Worked Problems on a Minibinder for an ATP-Cone Domain

The target, an ATP-cone domain-containing protein from Lactobacillaceae: MDLAKSITDAKLRVIKNDGTLIEFHPDQLRAALSEFTNNPDVIKRSEVLILTQLLSYSEIKQFDLKCIVYRTLRQLRYSKVANQYYRKKLAHEL
The starting binder, a minibinder of 89 residues: QRLSRLEFLIEFFREFAEDEGEDEDERFEIDIERRPAGSSDLLFFVKIYFRRGDFEFFVIFEEFGDDNFRLVEFFFRLDDNEFRFRRRQ

The predicted pose of the binder on its target:
């Protein structure tokens, strides 16, 4: 049994705009990053840094999670990926 | 059964380091200390360091409340681009 996967799935909840709590799964983050790049280094580096920041949370608003993703990509200077992520995932949230 | 948040933190970074594959320039270190917090309590203090080529990060978590950890210091660097966070005392 893979205890790390079980605990990862149960440790963080995402608060959607309607107040619904859903479980965060790290694979969702990897999938979202893969929409905008196929470079494995960009995906892996961004993923570890984003997940590191999420480890301090037991719950996070979906909007704040997306802001962390965008900010981390910008800080790594992955500006094209960050801008594509913003336009698709954040811009319609105002 | 659920693992503690400390055990989760350790497994998370171990899995990341193992997934990066083998690189002769790779370093991965994890250090767990119990430090005094006031006169009687010991709290866990977790430091993680990783470097592979031009990508590097350093993280310090400290125990905060019951079975929770908070980010004390977070540094990462890719090539010449770096970011630092430190929690105020």
């Amino acid at each position: 049994m893979d205890l790390a996967k079980s605990i990862t799935d149960a440790k963080l909840r995402v608060i959607k705009n309607d107040g619904t709590l859903i479980e965060f799964h790290p694979d969702q983050l990897r999938a979202a990053l893969s929409e905008f790049t196929n470079n494995p280094d960009v995906i892996k580096r961004s993923e570890v840094l984003i997940l590191t920041q999420l480890l301090s949370y037991s719950e996070i608003k979906q909007f704040d999670l997306k802001c962390i993703v965008y900010r981390t990509l910008r800080q790594l200077r992955y500006s094209k990926v960050a801008n594509q992520y913003y336009r698709k995932k954040l811009a319609h949230e105002l | 059964q659920r693992l503690s948040r400390l055990e989760f933190l350790i497994e998370f970074f171990r899995e990341f380091a193992e997934d990066e594959g083998e690189d002769e320039d790779e370093r991965f270190e994890i250090d767990i200390e119990r430090r005094p917090a006031g006169s009687s309590d010991l709290l866990f203090f977790v430091k993680i360091y990783f470097r592979r080529g031009d990508f590097e990060f350093f993280v310090i978590f400290e125990e905060f409340g019951d079975d929770n950890f908070r980010l004390v210091e977070f540094f990462f660097r890719l090539d010449d681009n770096e970011f630092r966070f430190r929690r105020r005392q």

ATP-cone domains are best known as small nucleotide-binding regulatory modules. The site considered here centers on the target's helical stretch from K44 to S56, which offers greasy V48, L49, L51 and L55 among polar T52, Q53 and the charged R45. Around it lie the stretch from I7 to L12, P26, R30, and the segment from Q75 to Y78.

The starting binder meets this surface with two elements. Its first helix supplies F8, L9, F12, F13 and F16, and its sheet supplies F55, F57, V59, F61, F74, F76, L78, N81 and F83. Everything below is computed: no binder was made or tested, and each effect on binding is a prediction. Each mutant is compared with the running best, and its replacements are kept only if it is predicted to bind better.

Problem 1. Is binding to the target worse or better with F to M at position 69, R to P at position 70 and L to V at position 78?

Solution. Much worse, by prediction. All three sit on strand 4. In the running best, the binder's L78 lies against the target's R45, L76 and Y78, while F69 and R70 only graze S56. The mutant has no reliably modelled placement. Proline is a poor fit within a strand, which may contribute, but the three replacements cannot be separated.

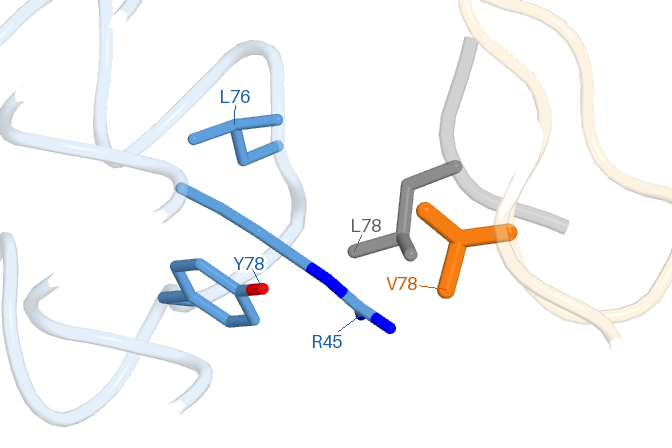
L to V at position 78 of the binder, with the old side chain in gray, the new one in orange and the target's R45, L76 and Y78 in blue. Each close-up shows one of several predicted models, with close polar atoms joined by dashes; the description keeps to bonds found in a majority of the models.

Problem 2. What do F to L at position 12 and N to E at position 81 do to the binder's affinity for the target?

Solution. They lower it greatly, the prediction says. F12, on the first helix, rests against the target's V48, L51 and L55; N81, on strand 5, hydrogen-bonds to R77. Leucine is greasy but smaller and not aromatic, so it may fill less of that pocket. Glutamate has a charge opposite to R77's, so charge alone does not explain the loss.

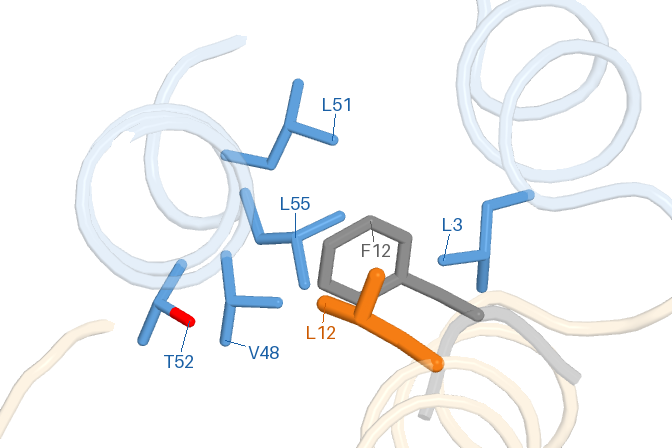
F to L at position 12 of the binder, near the target's L3, V48, L51, T52 and L55.

Problem 3. Where does the mutant with R to F at position 2, F to L at position 57 and L to E at position 78 stand relative to the running best in terms of binding the target?

Solution. Far behind it, as modelled. R2, in a loop, has no lasting contact to lose. F57, on strand 3, covers the target's V48 and L49, and L78 covers R45, L76 and Y78. Glutamate could attract R45, but it is a poor partner for greasy L76, a likely part of the cost.

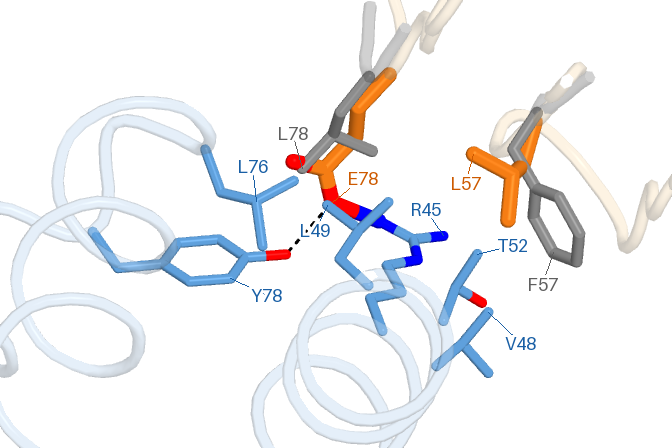
L to E at position 78 and F to L at position 57 of the binder, with the target's R45, V48, L49, T52, L76 and Y78.

Problem 4. Does the mutant with E to D at position 11, F to A at position 57, F to M at position 74 and F to V at position 76 enhance binding of the binder to the target?

Solution. No, it is predicted to reduce binding severely. E11 faces no steady partner, but the three phenylalanines all touch the target's L49; F74 also meets T52 and Q53, and F76 meets Q75 and L76. Replacing three aromatic rings at once probably strips much of the greasy cover from L49. Which loss matters most is unresolved.

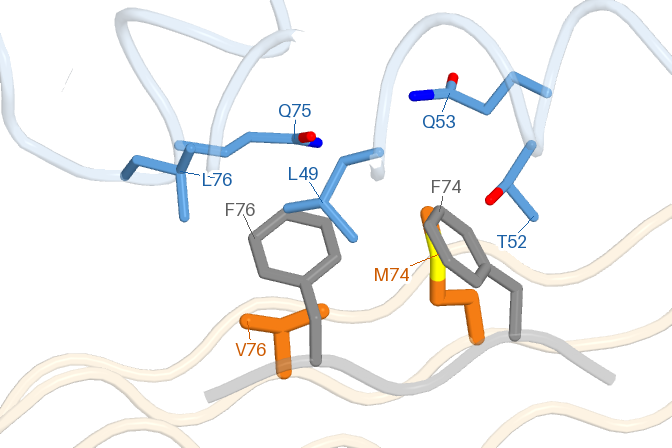
F to M at position 74 and F to V at position 76 of the binder, beside the target's L49, T52, Q53, Q75 and L76.

Problem 5. Is binding to the target worse or better with F to I at position 8 and F to E at position 55?

Solution. Far worse, according to the model. F8, on the first helix, lies against the target's I7 and L55. F55, on strand 3, lies against R45, V48 and L49. Glutamate might pair with R45, yet it puts a charge beside V48 and L49, which is plausibly the heavier penalty. The pair alone does not prove which replacement is to blame.

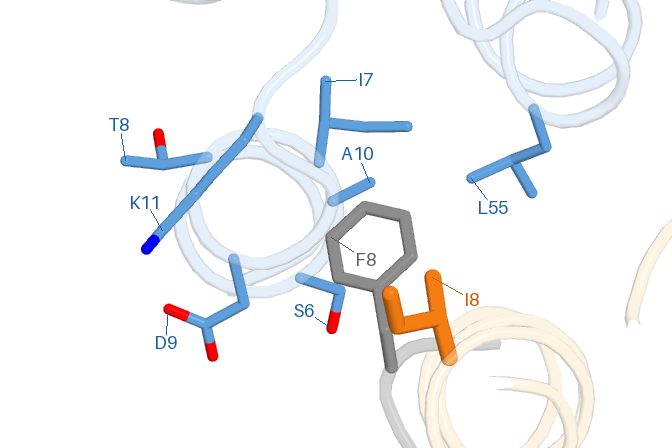
F to I at position 8 of the binder, near the target's S6, I7, T8, D9, A10, K11 and L55.

Problem 6. What do F to Y at position 8 and E to L at position 11 do to the binder's affinity for the target?

Solution. They are predicted to lower it greatly. This mutant does have modelled contacts. Y8 keeps L55, gives up I7 and takes on A10 and P26, while L11 lightly meets S6. Elsewhere, the binder's R5 side chain hydrogen-bonds to the backbone of the target's Y57, and its D54 forms a salt bridge with R45. These contacts look like gains, so they do not explain the result.

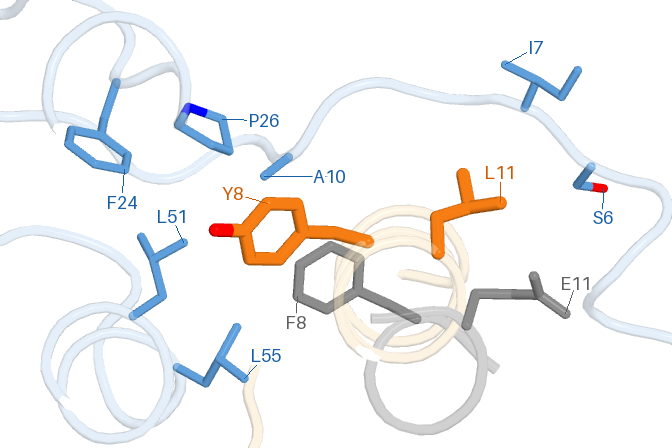
F to Y at position 8 and E to L at position 11 of the binder, with the target's S6, I7, A10, F24, P26, L51 and L55.

Problem 7. Where does the mutant with F to L at position 12, D to T at position 19, E to M at position 20 and N to Q at position 81 stand relative to the running best in terms of binding the target?

Solution. Far behind, by prediction. F12 holds V48, L51 and L55, and N81 holds R77. The loop residues D19 and E20 only brush the target's K44, but both are acidic, and their replacements remove two negative charges near that lysine. That may hurt, though the four replacements arrive together.

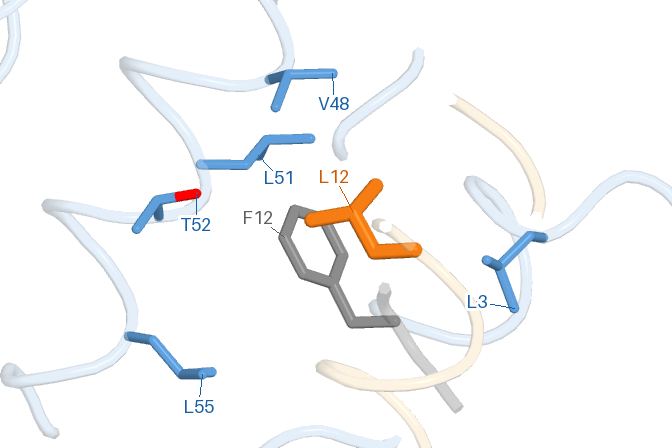
F to L at position 12 of the binder, with the target's L3, V48, L51, T52 and L55.

Problem 8. Does the mutant with F to I at position 8, F to E at position 55 and F to L at position 57 enhance binding of the binder to the target?

Solution. No, the computed effect is a large reduction. Problem 5's pair returns with a third replacement. F55 and F57 are neighbors on strand 3, both lying over V48 and L49, so this mutant puts a charge and a smaller side chain on the same greasy patch. That is a likely weakness, but leucine at position 57 is not tested alone.

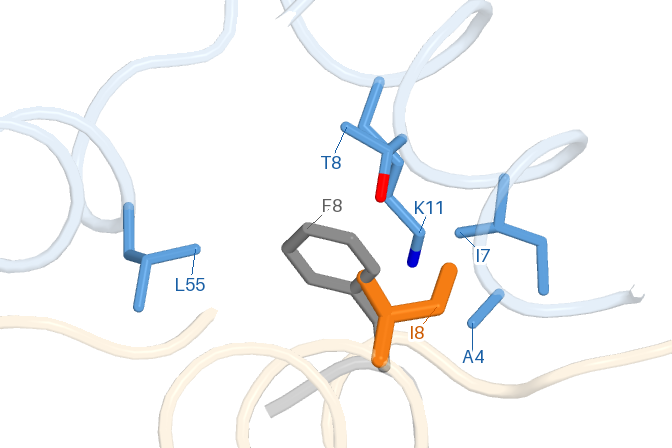
F to I at position 8 of the binder, the mutant laid onto the earlier design's pose, with the target's A4, I7, T8, K11 and L55.

Problem 9. Is binding to the target worse or better with R to K at position 5 and F to I at position 8?

Solution. Better, as predicted, and this mutant becomes the running best. K5 keeps its positive charge and its light touch on L55 and Y57, adding A10. I8 trades I7 and L55 for D9 and A10, and the binder's F12 gains S6. The smaller isoleucine may suit small A10. Since it also appears in Problems 5 and 8, it is evidently not ruinous in itself, which turns suspicion toward glutamate at position 55.

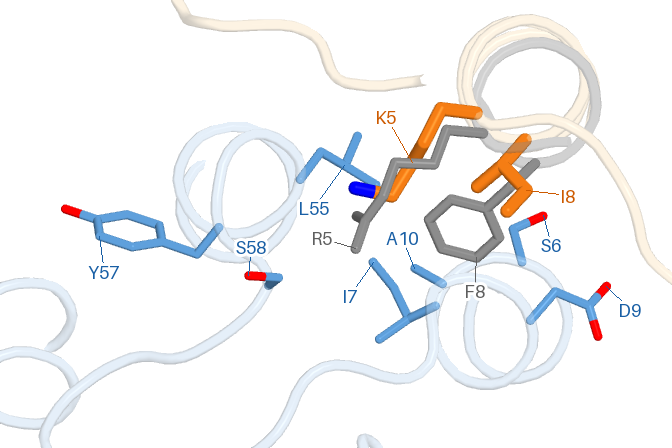
F to I at position 8 and R to K at position 5 of the binder, near the target's S6, I7, D9, A10, L55, Y57 and S58.

Problem 10. What do L to I at position 3, F to L at position 13 and F to H at position 76 do to the binder's affinity for the target?

Solution. They raise it, the model predicts, and all three are carried forward. The pose shifts. I3 now rests on S6, and L13 moves from T52 and L55 to V48. H76 keeps L49 and Q75, drops L76 and adds a hydrogen bond to Q75, a sensible match for a polar ring. K5's side chain hydrogen-bonds to the backbone of L55. On the debit side, I8 loses D9, F12 loses L3 and S6, and R2 sits by like-charged K11. The credit is shared.

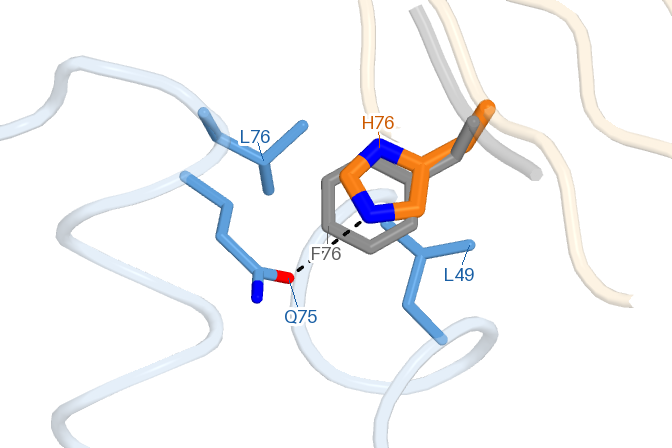
F to H at position 76 of the binder, with the target's L49, Q75 and L76.

Problem 11. Where does the mutant with L to Q at position 9, E to P at position 15, F to V at position 16 and L to I at position 78 stand relative to the running best in terms of binding the target?

Solution. Far behind, in the prediction. L9 sits on the target's L51, T52 and L55, and F16 on K44, R45 and V48; E15 only skims L3. Proline disfavors the middle of a helix, and glutamine is a polar choice for a largely greasy spot. Either could contribute, and neither is isolated.

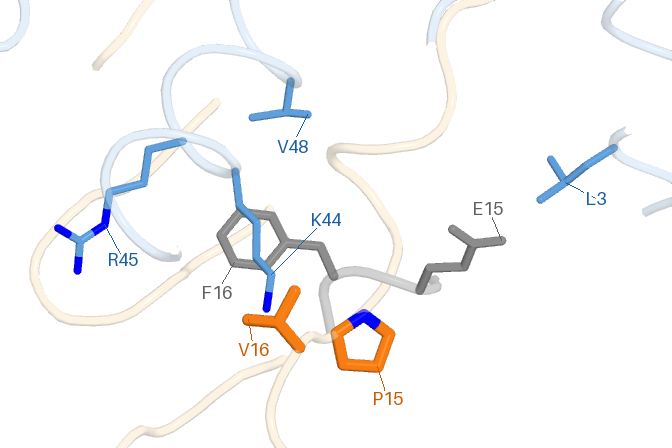
F to V at position 16 and E to P at position 15 of the binder, the mutant laid onto the earlier design's pose, with the target's L3, K44, R45 and V48.

Problem 12. Does the mutant with E to S at position 7, E to M at position 11, F to L at position 12 and F to V at position 69 enhance binding of the binder to the target?

Solution. No, it is expected to reduce binding sharply. In the running best, E11 touches the target's L3, F12 covers E47, V48 and L51, and F69 covers L55; E7 has no steady contact. Both aromatic replacements shrink greasy side chains, which may thin the packing, but four changes leave the cause open.

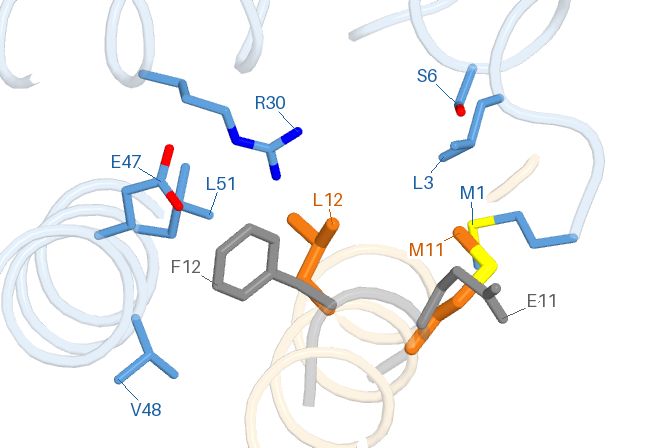
F to L at position 12 and E to M at position 11 of the binder, the mutant laid onto the earlier design's pose, with the target's M1, L3, S6, R30, E47, V48 and L51.

Problem 13. Is binding to the target worse or better with F to I at position 12, D to L at position 66 and L to I at position 78?

Solution. Much worse, by computation. The clearest loss is in a loop, where the binder's D66 forms a salt bridge with the target's K11; leucine has no charge to offer. F12 and L78 also change shape at their greasy contacts. The lost ion pair is a reasonable suspect, not a proven one.

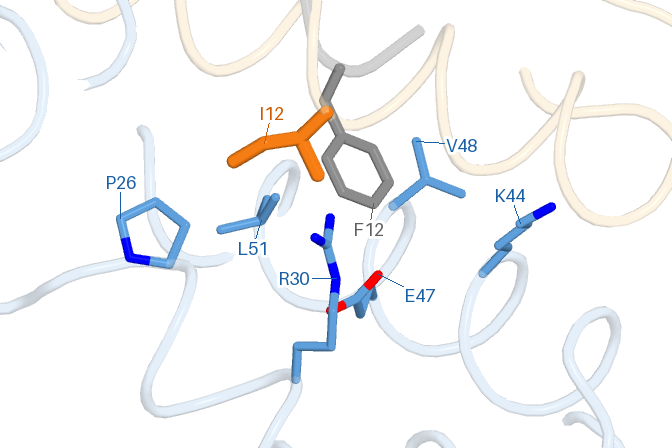
F to I at position 12 of the binder, the mutant laid onto the earlier design's pose, with the target's P26, R30, K44, E47, V48 and L51.

Problem 14. What do F to L at position 12 and F to E at position 55 do to the binder's affinity for the target?

Solution. They are predicted to lower it greatly. F12 covers E47, V48 and L51, while F55 covers R45, V48 and L49. Glutamate at position 55 fails here in a third combination, consistent with a charge being unwelcome beside V48 and L49. Leucine at position 12 shares the doubt.

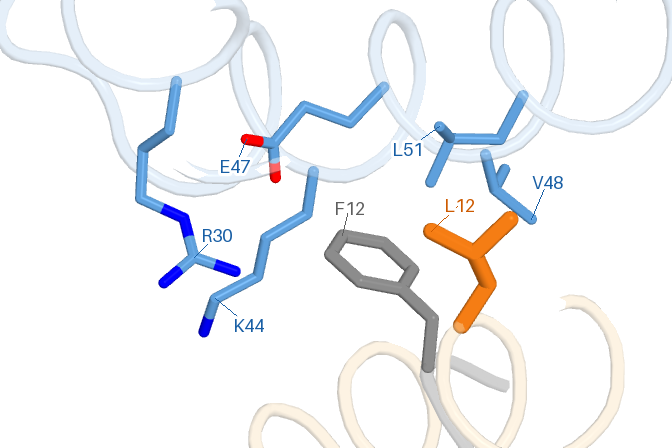
F to L at position 12 of the binder, the mutant laid onto the earlier design's pose, with the target's R30, K44, E47, V48 and L51.

Problem 15. Where does the mutant with L to Y at position 9, D to W at position 19 and F to S at position 74 stand relative to the running best in terms of binding the target?

Solution. Far behind, as modelled. Y9 keeps L51, T52 and L55 and even adds a hydrogen bond to T52. W19 still rests on K44 but loses the salt bridge D19 made. S74, small and polar, loses every steady contact with L49, T52 and Q53. Also gone are R2's contact with K11, F16's with R45 and D66's salt bridge with K11. The losses plausibly outweigh one new hydrogen bond.

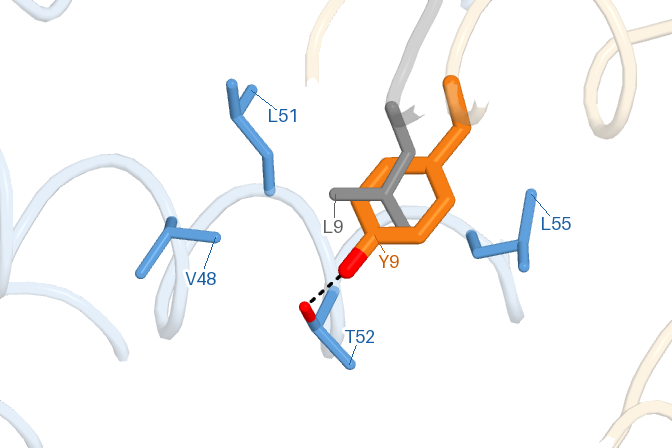
L to Y at position 9 of the binder, with the target's V48, L51, T52 and L55.

Problem 16. Does the mutant with F to L at position 12, E to R at position 20, I to L at position 30 and F to A at position 83 enhance binding of the binder to the target?

Solution. Yes, it is predicted to enhance binding, and it becomes the running best. L12 keeps E47 and V48 but releases L51, which I8 now meets along with P26. L6 gains L55, and A83 still touches Q75. Positions 20 and 30 have no steady contact before or after. R2's contact with K11 and the hydrogen bond from L71's backbone to S56 disappear. The smaller L12 may let the helix settle differently; no single replacement earns the credit.

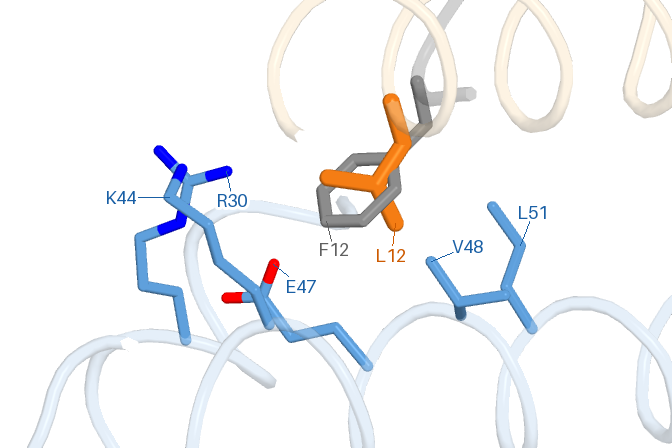
F to L at position 12 of the binder, with the target's R30, K44, E47, V48 and L51.

Problem 17. Is binding to the target worse or better with L to T at position 13, E to Q at position 15 and L to G at position 78?

Solution. Far worse, the prediction says. L13 lies on V48, and E15 now forms salt bridges with the target's R30 and K44. Glutamine is uncharged and cannot keep them, while glycine leaves nothing to cover R45, L76 and Y78. Each loss is a credible contributor.

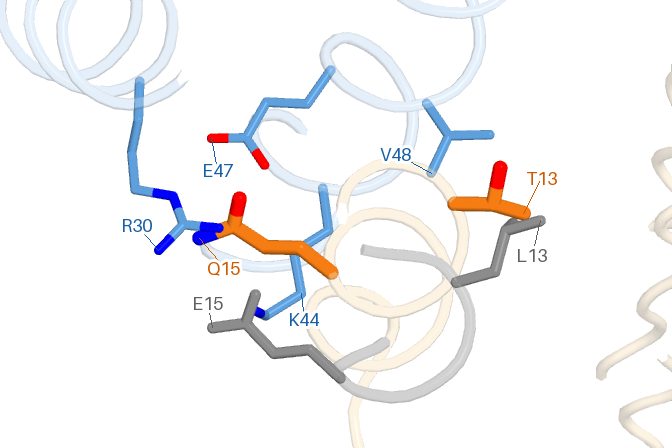
E to Q at position 15 and L to T at position 13 of the binder, the mutant laid onto the earlier design's pose, with the target's R30, K44, E47 and V48.

The mutant of Problem 16 therefore remains the overall best, predicted to bind far better than the starting binder: QRISKLEILIELLREFAEDRGEDEDERFELDIERRPAGSSDLLFFVKIYFRRGDFEFFVIFEEFGDDNFRLVEFFHRLDDNEARFRRRQ

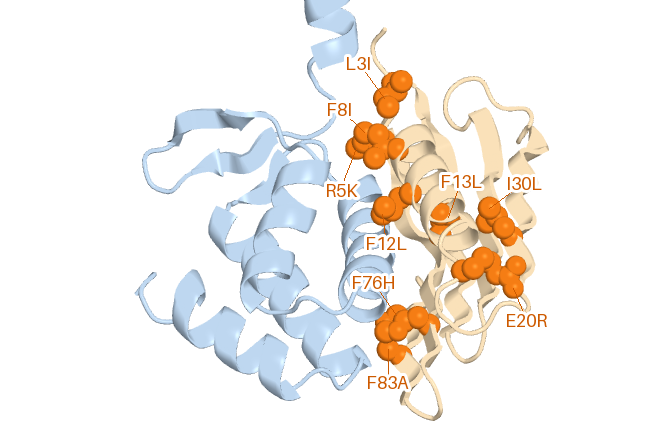
The whole final complex, with the target in pale blue, the binder in pale orange and the side chains that differ from the start as orange spheres.

What does this target want from a binder? The predictions favor a greasy face over V48, L49, L51, T52 and L55. On the helix, L9, L12 and L13 serve it, with I8 reaching P26 and L51. Position 12 calls for care: leucine fails in four mutants and succeeds in one, so its neighbors seem to matter. On the sheet, F55, F57 and F74 are best left aromatic, since every mutant that changes them fares far worse, always in company. The same caution protects L78, where V, I, E and G all appear in losing mutants.

Charge belongs at the rim. Acidic E15 and D19 suit R30 and K44, K5 reaches backbone positions at K11, L55 and Y57, and H76 suits Q75. What the predictions advise against is a charge at position 55, a small polar side chain at position 74, and proline within the helix or strand, though none of these was tested alone.